The binder covers a surface made of helices, strands and an arginine-bearing loop on its target, an HTH hxlR-type domain-containing protein from Actinomycetes. The binder itself is a helical minibinder of 63 residues. Nothing here was measured: the structures and the effects on binding are all computed predictions.

Target sequence, possibly one domain of the protein: MPLRSDWSGNVCPIARGIDAVGDPWVLLILREVLAGARRFDDFKRRLDAADNVLSSRLSGMVSAGLLEARPYTTGPRPRVEYFPTRAATDALPILQAYAAWAHEHRPSENETPAFTVICGACGVASDRSEVCEHCGALLDVDHEVAWRRPGPWEGRLVTLG

Starting binder: NELLEEFYQVLKKEGGGMTEEEMKELMKDFENDENWSESKAQMKIMINDPDFLRQFVKVWKQN

Predicted complex (target, then binder):
Amino acid sequence: MPLRSDWSGNVCPIARGIDAVGDPWVLLILREVLAGARRFDDFKRRLDAADNVLSSRLSGMVSAGLLEARPYTTGPRPRVEYFPTRAATDALPILQAYAAWAHEHRPSENETPAFTVICGACGVASDRSEVCEHCGALLDVDHEVAWRRPGPWEGRLVTLG
Amino acid sequence: NELLEEFYQVLKKEGGGMTEEEMKELMKDFENDENWSESKAQMKIMINDPDFLRQFVKVWKQN
């Protein structure tokens, strides 16, 4: 990937959003941390990314206020667990919008079982990114939105947050 | 290497009263870590966040 321009001061809020979260690995790390990943080895197993890519993205996301680092005891010295901040949890609808867009415009036969967003209030699957079309509840961390995920997760339910 | 030297200087300046022996011990753990990429992320975080550095050192001393 070529170097990305610095849009942190751009007058357009879309550009500032892209500056903060518009990296493929940042978005995929956000996906996994909201689904419960916390440790470097969690991200490595879930994402199949090169170690140096994970290292640079995780430290950068802490610096950018998307993740909070917390030490934990494991061996001769502490390691770090990465927790989502409010900025990260507020990005959940962005991820759901990617999924909704891709379901319409980039469908795949490999998506088995189907990725689904489950409303935390009514328990019904939603096709939307932000608001459940069935009951009007928000599809976010504060309202216990959950996912069923394809592939190795085999449709198991995970509550985001 | 530049990252290790920078981390050492931050430990000395911001590490909350670490002795020379404590700093040498901790630096050895980072220098010898087989998972260098994970260590690199941790050092970069601590270099940029003195409050986190002190929290990390406190947890380390409890080991």

At the start, the binder's second helix and the loop after it meet target R77. Its third helix runs across target S55, S59 and V62 and the strand residues R79, V80 and Y82, while its fourth lies over target P71 and P78. Each step makes one replacement in the working design, meaning the best sequence so far, and is judged against it.

Honestly, the F56Y mutant looks like an improvement in the prediction. Binder F56, in the fourth helix, rests against target P78. Tyrosine keeps that contact and adds hydrogen bonds to target R77 and the backbone of P78. The new hydroxyl probably explains the gain, since it finds polar partners while the ring still covers the proline. Y56 enters the working design.

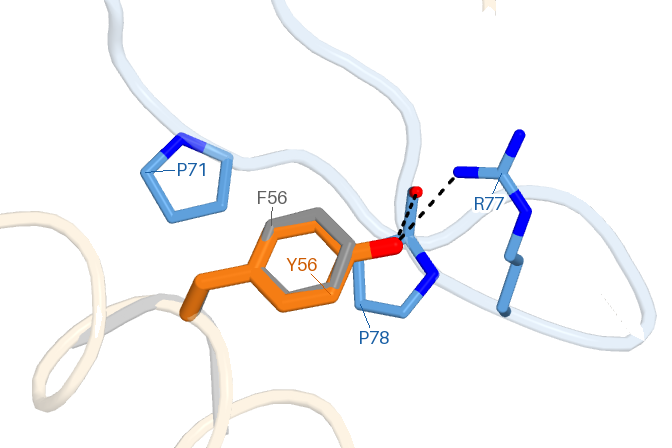
F56Y beside target P71, R77 and P78, with the old side chain in gray, the new one in orange and target residues in blue. Dashes in these pictures mark polar contacts in a single prediction; the text counts only contacts that most of the models share.

Q42E: a better binder, as modelled. In the third helix, Q42 hydrogen-bonds to target R77 and touches V80. Glutamate forms salt bridges with target R77 and R79, lies against R79 and V80, and hydrogen-bonds to the V80 backbone. A negative charge of nearly the same shape seems to suit these arginines, enough to outweigh a lost hydrogen bond from binder N63 to target T73. E42 is carried forward alongside Y56.

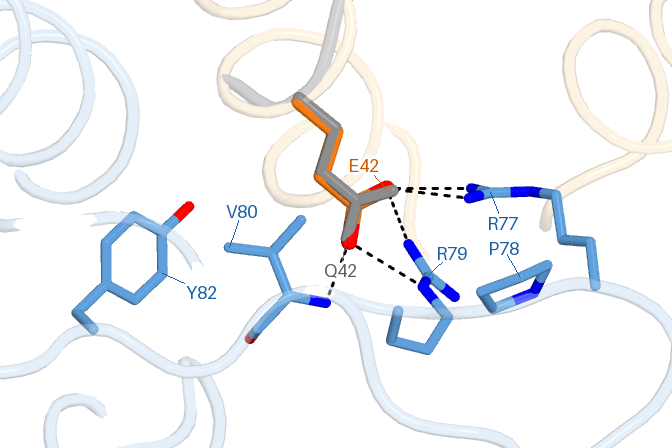
Q42E with target R77, P78, R79, V80 and Y82.

The sequence containing A41L is predicted to bind the target far more loosely. Binder A41, in the third helix, sits against target S55 and makes a backbone hydrogen bond to it. Leucine reaches target F40, L58, S59 and Y82 as well as S55, but binder E42 loses its close fit with target R79 and its bond to the V80 backbone, and binder I45 leaves target S59. The extra bulk may wedge the helix out of place. A41 stays.

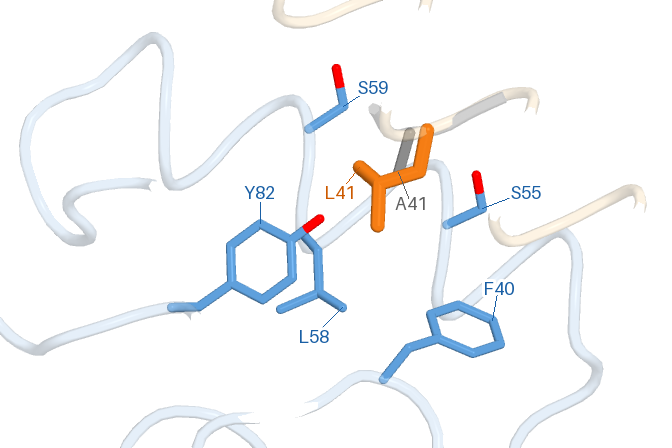
A41L among target F40, S55, L58, S59 and Y82.

S37A probably makes no real difference to predicted binding. Serine and alanine at this third-helix position both touch target D51 and hydrogen-bond through the backbone to target S55, which suggests that the serine hydroxyl is dispensable. Binder N63 regains its bond to target T73 without evident benefit, and the working design keeps S37.

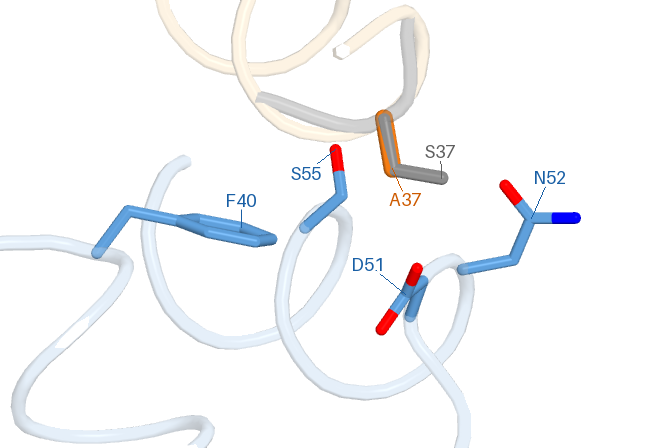
S37A near target F40, D51, N52 and S55.

When introduced into this binder, F52L has essentially no computed effect on binding. The fourth-helix phenylalanine spans target A69, R70, P71 and V80. Leucine retains only A69 and P71, while binder Y56 gains a contact with P71. A smaller hydrophobic side chain appears adequate on this patch, but it offers no advantage and is not adopted.

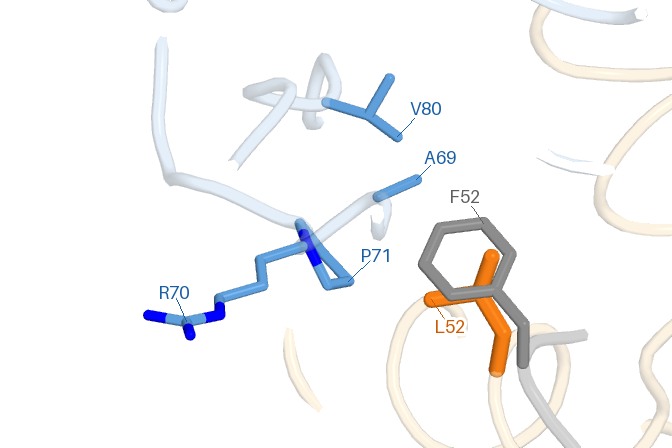
F52L with target A69, R70, P71 and V80.

In terms of predicted binding, D29N leaves the binder on par with the working design. D29, in the second helix, lies against target R77. Asparagine does the same and adds a hydrogen bond to the backbone of target P76. The aspartate forms no salt bridge here, which may be why its charge can go at little cost. D29 is retained.

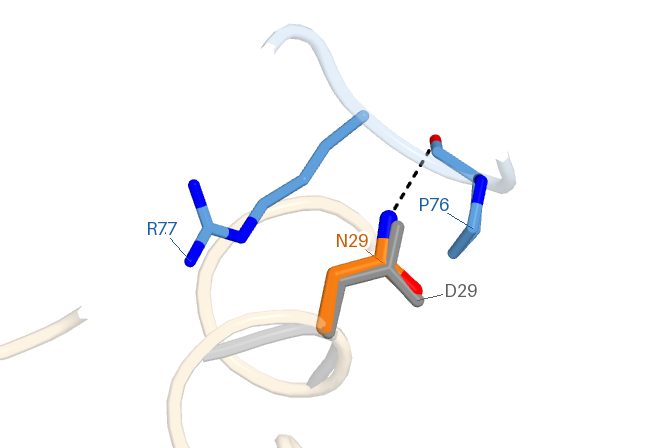
D29N next to target P76 and R77.

The D29E mutant honestly looks like a wash in the model. Glutamate carries the same charge on a longer side chain, yet it simply leans on target R77 as aspartate does. The added reach produces no salt bridge, so being near an arginine is apparently not enough to make an acid useful. The working design is unchanged.

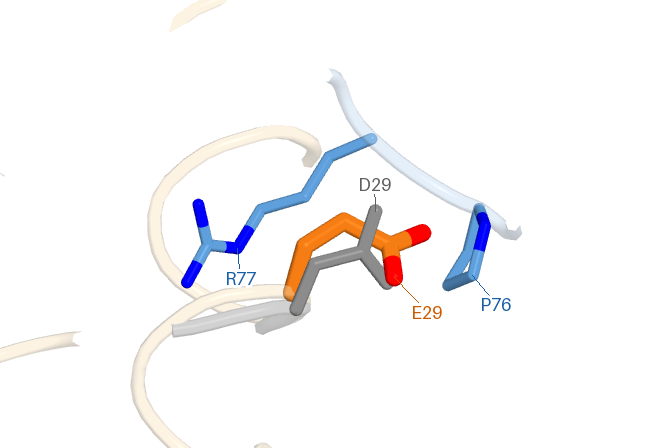
D29E alongside target P76 and R77.

F30I: no appreciable change in expected binding. Both the aromatic ring and the branched isoleucine contact target R77 from the second helix, and the replacement brings a hydrogen bond between binder N35 and target D51. Aromatic rings can interact favorably with arginine, but a ring does not seem essential at this position. F30 remains.

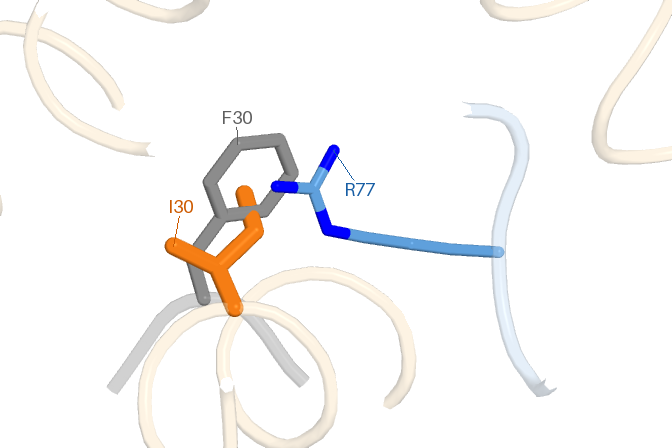
F30I with target R77.

The sequence containing I45L binds the target more loosely in the prediction. Binder I45, in the third helix, nestles among target S59, V62, A69 and Y82. Leucine exchanges A69 for V80, and binder F52 loses touch with target R70, although binder N63 regains its bond to target T73. Since the two side chains match in size and are both hydrophobic, the position of the branch probably matters. The replacement is dropped.

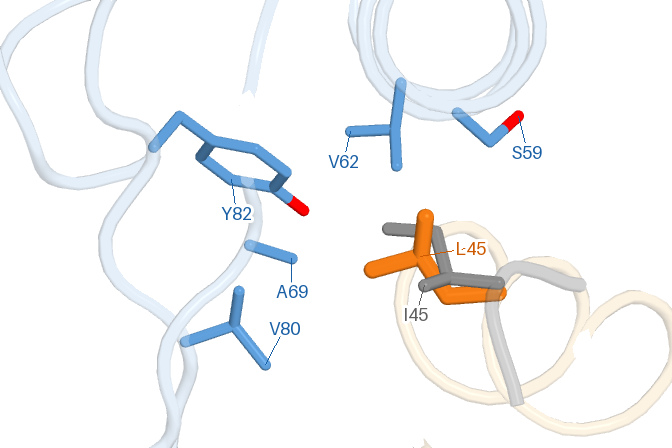
I45L among target S59, V62, A69, V80 and Y82.

D29G probably makes no difference to binding, according to the model. Removing the side chain gives up its contact with target R77, but a backbone hydrogen bond to R77 appears, as does the bond from binder N63 to target T73. Together with the asparagine and glutamate results, this suggests that the side chain at binder position 29 contributes little. Glycine is not taken up.

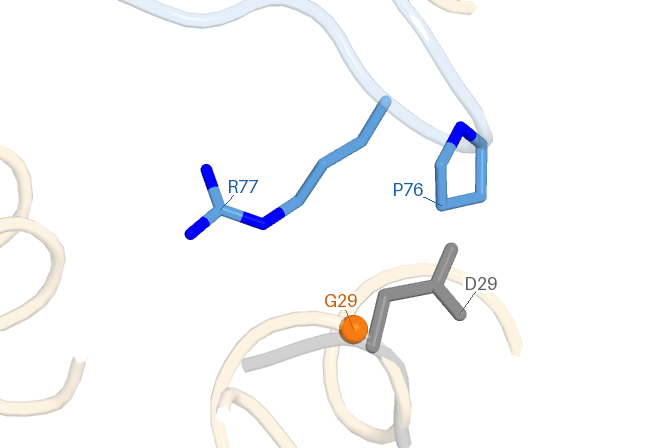
D29G near target P76 and R77.

When introduced into this binder, I45H is predicted to impair binding. Histidine touches the same target residues as isoleucine, namely S59, V62, A69 and Y82, and adds a hydrogen bond to Y82. Elsewhere, binder L26 parts from target R77 and binder F52 from target V80. A flat, polar ring seems to fit this largely hydrophobic site less well, even with the new bond. I45 stays.

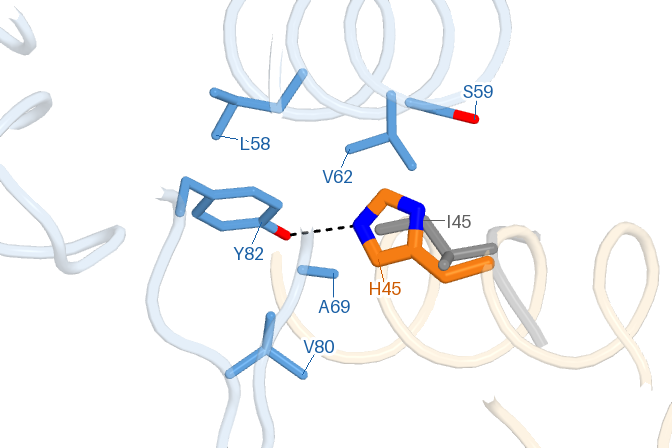
I45H with target L58, S59, V62, A69, V80 and Y82.

For binding the target, A41E is expected to make the binder inferior to the working design. Glutamate extends from target S55 to S56 and S59, hydrogen-bonding to S59, and binder S37 picks up target N52. However, alanine's backbone bond to S55 disappears, and the close contacts of binder L26 with target R77 and binder E42 with target R79 are lost. As with leucine, a larger side chain may disturb the seating of the helix. The replacement is set aside.

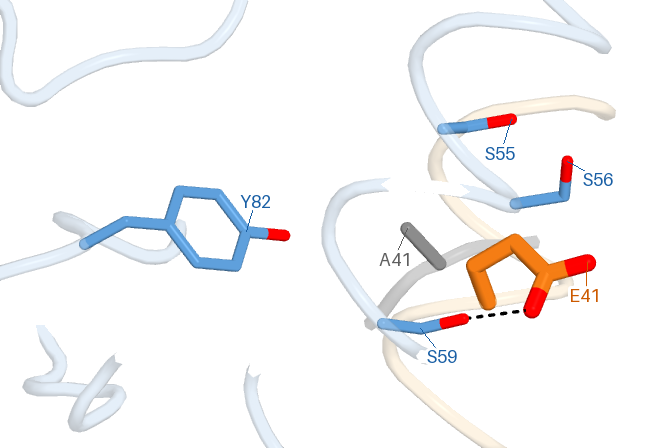
A41E beside target S55, S56, S59 and Y82.

Honestly, the modelled W60Y mutant looks like a wash. Tryptophan in the fourth helix covers target R77 and P78, and tyrosine covers the same residues, while binder D29 gains a contact with target P76. The smaller aromatic ring apparently supplies enough surface for this part of the loop. The working design keeps W60.

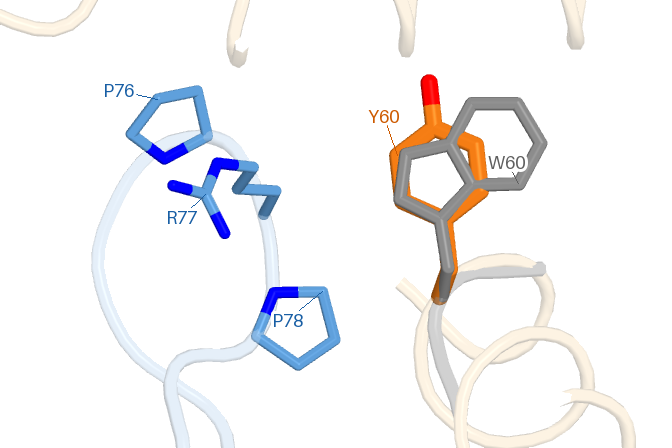
W60Y with target P76, R77 and P78.

Q55L: much the same predicted binding. Glutamine in the fourth helix touches target P71, and so does leucine, with no new partners. A nonpolar side chain might seem a better match for a proline ring, but this contact appears indifferent to the change in polarity. Q55 is retained.

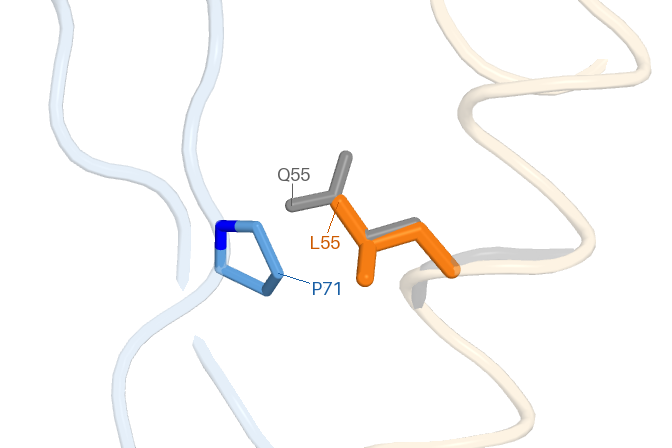
Q55L next to target P71.

The sequence containing I45K is computed to bind the target far more loosely. Of isoleucine's target partners S59, V62, A69 and Y82, lysine keeps only V62. Binder S37 and A41 also lose their backbone hydrogen bonds to target S55, so the disruption spreads along the third helix. The site probably accommodates a charged, flexible chain poorly, consistent with a preference for isoleucine's compact nonpolar shape. I45 stays in place.

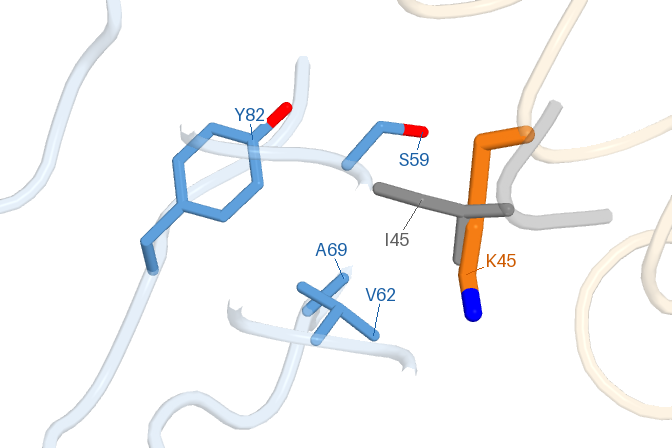
I45K among target S59, V62, A69 and Y82.

S39Y probably impairs binding, going by the prediction. The third-helix serine hydrogen-bonds to target R77, whereas tyrosine only rests against it. Binder D33 and E42 both lose their salt bridges to target R79, and E42 no longer lies along that side chain. The large ring likely disturbs the polar network around the arginines, and the working design keeps S39.

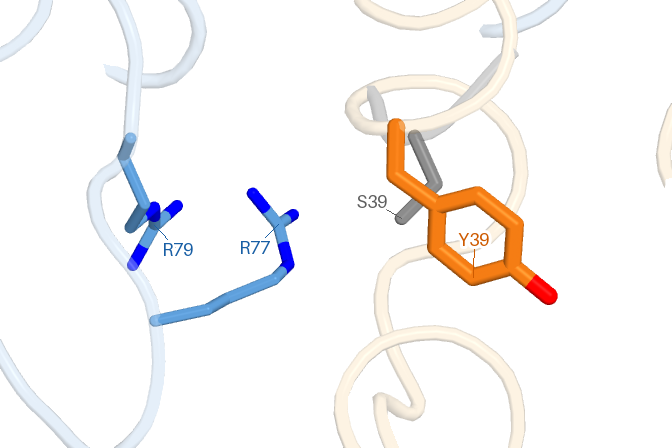
S39Y with target R77 and R79.

When introduced into this binder, A41Q greatly impairs modelled binding. Glutamine still touches target S55 and gains a hydrogen bond to target Y82, but alanine's backbone bond to S55 is gone. These contacts alone do not explain so large a drop. Leucine, glutamate and glutamine all lose that bond and all fare worse despite their different chemistry, which points to limited room. A41 is kept.

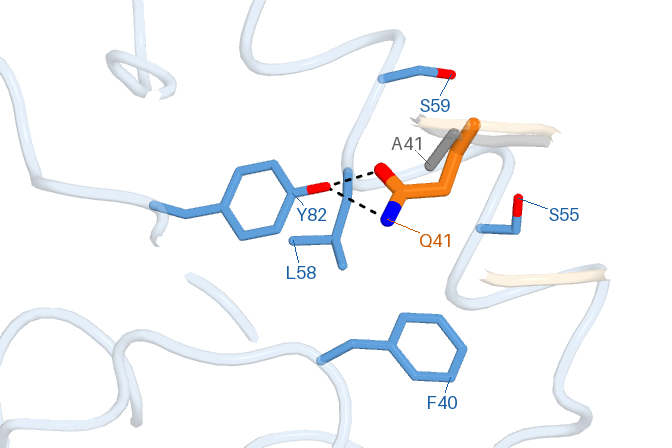
A41Q near target F40, S55, L58, S59 and Y82.

In terms of computed binding, E42R makes the binder far inferior to the working design. Glutamate's salt bridges to target R77 and R79 vanish, along with its bond to the V80 backbone. Arginine still touches target R79 and V80 and hydrogen-bonds to the P78 backbone, but it places a positive charge close to R79. Binder L26 and F30 also lose contact with target R77. Swapping attraction for repulsion is the likely cause, and E42 remains.

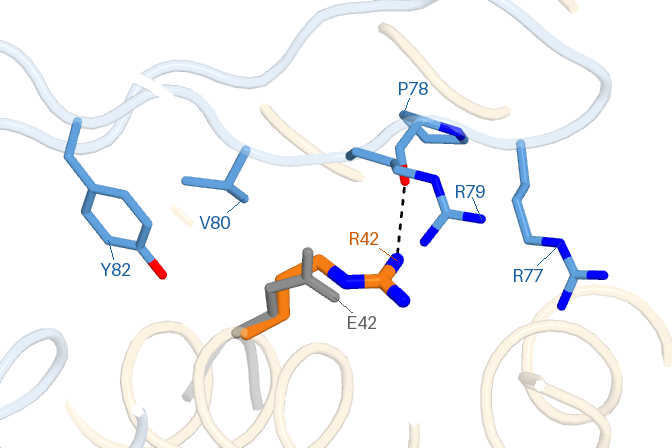
E42R with target R77, P78, R79, V80 and Y82.

The best design overall carries F56Y and Q42E. It is predicted to bind far better than the starting sequence, and its interface is modelled with confidence.

Final binder: NELLEEFYQVLKKEGGGMTEEEMKELMKDFENDENWSESKAEMKIMINDPDFLRQYVKVWKQN

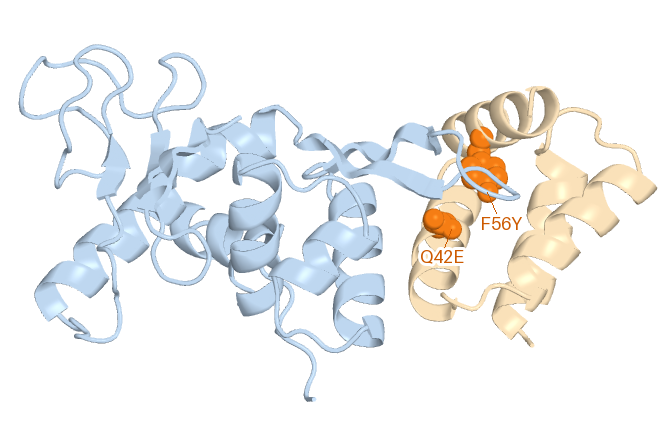
The whole final complex, with the target in pale blue, the binder in pale orange and the side chains changed by F56Y and Q42E as orange spheres.

The predictions favor a binder that surrounds target R77 and R79 with well-placed acids and hydrogen-bonding groups. Glutamate at binder position 42 pairs with both arginines, supported by salt bridges from binder D33 and E38, which were not varied. Binder position 39 does better with a small, polar serine than with tyrosine. At binder position 56, tyrosine is favored, apparently because it both covers target P78 and hydrogen-bonds to the loop. Where the third helix meets the target's helical surface, fit seems decisive, with alanine preferred at binder position 41 and isoleucine at 45.

Binder positions 29, 30, 37, 52, 55 and 60 tolerate the replacements tried, with no predicted gain. The changes to avoid are larger side chains at 41, a bulky ring at 39, positive charge at 42, and altered branching, polarity or charge at 45. On this surface, the predictions favor new contacts that leave the third helix seated and the salt bridges to the target's arginines intact.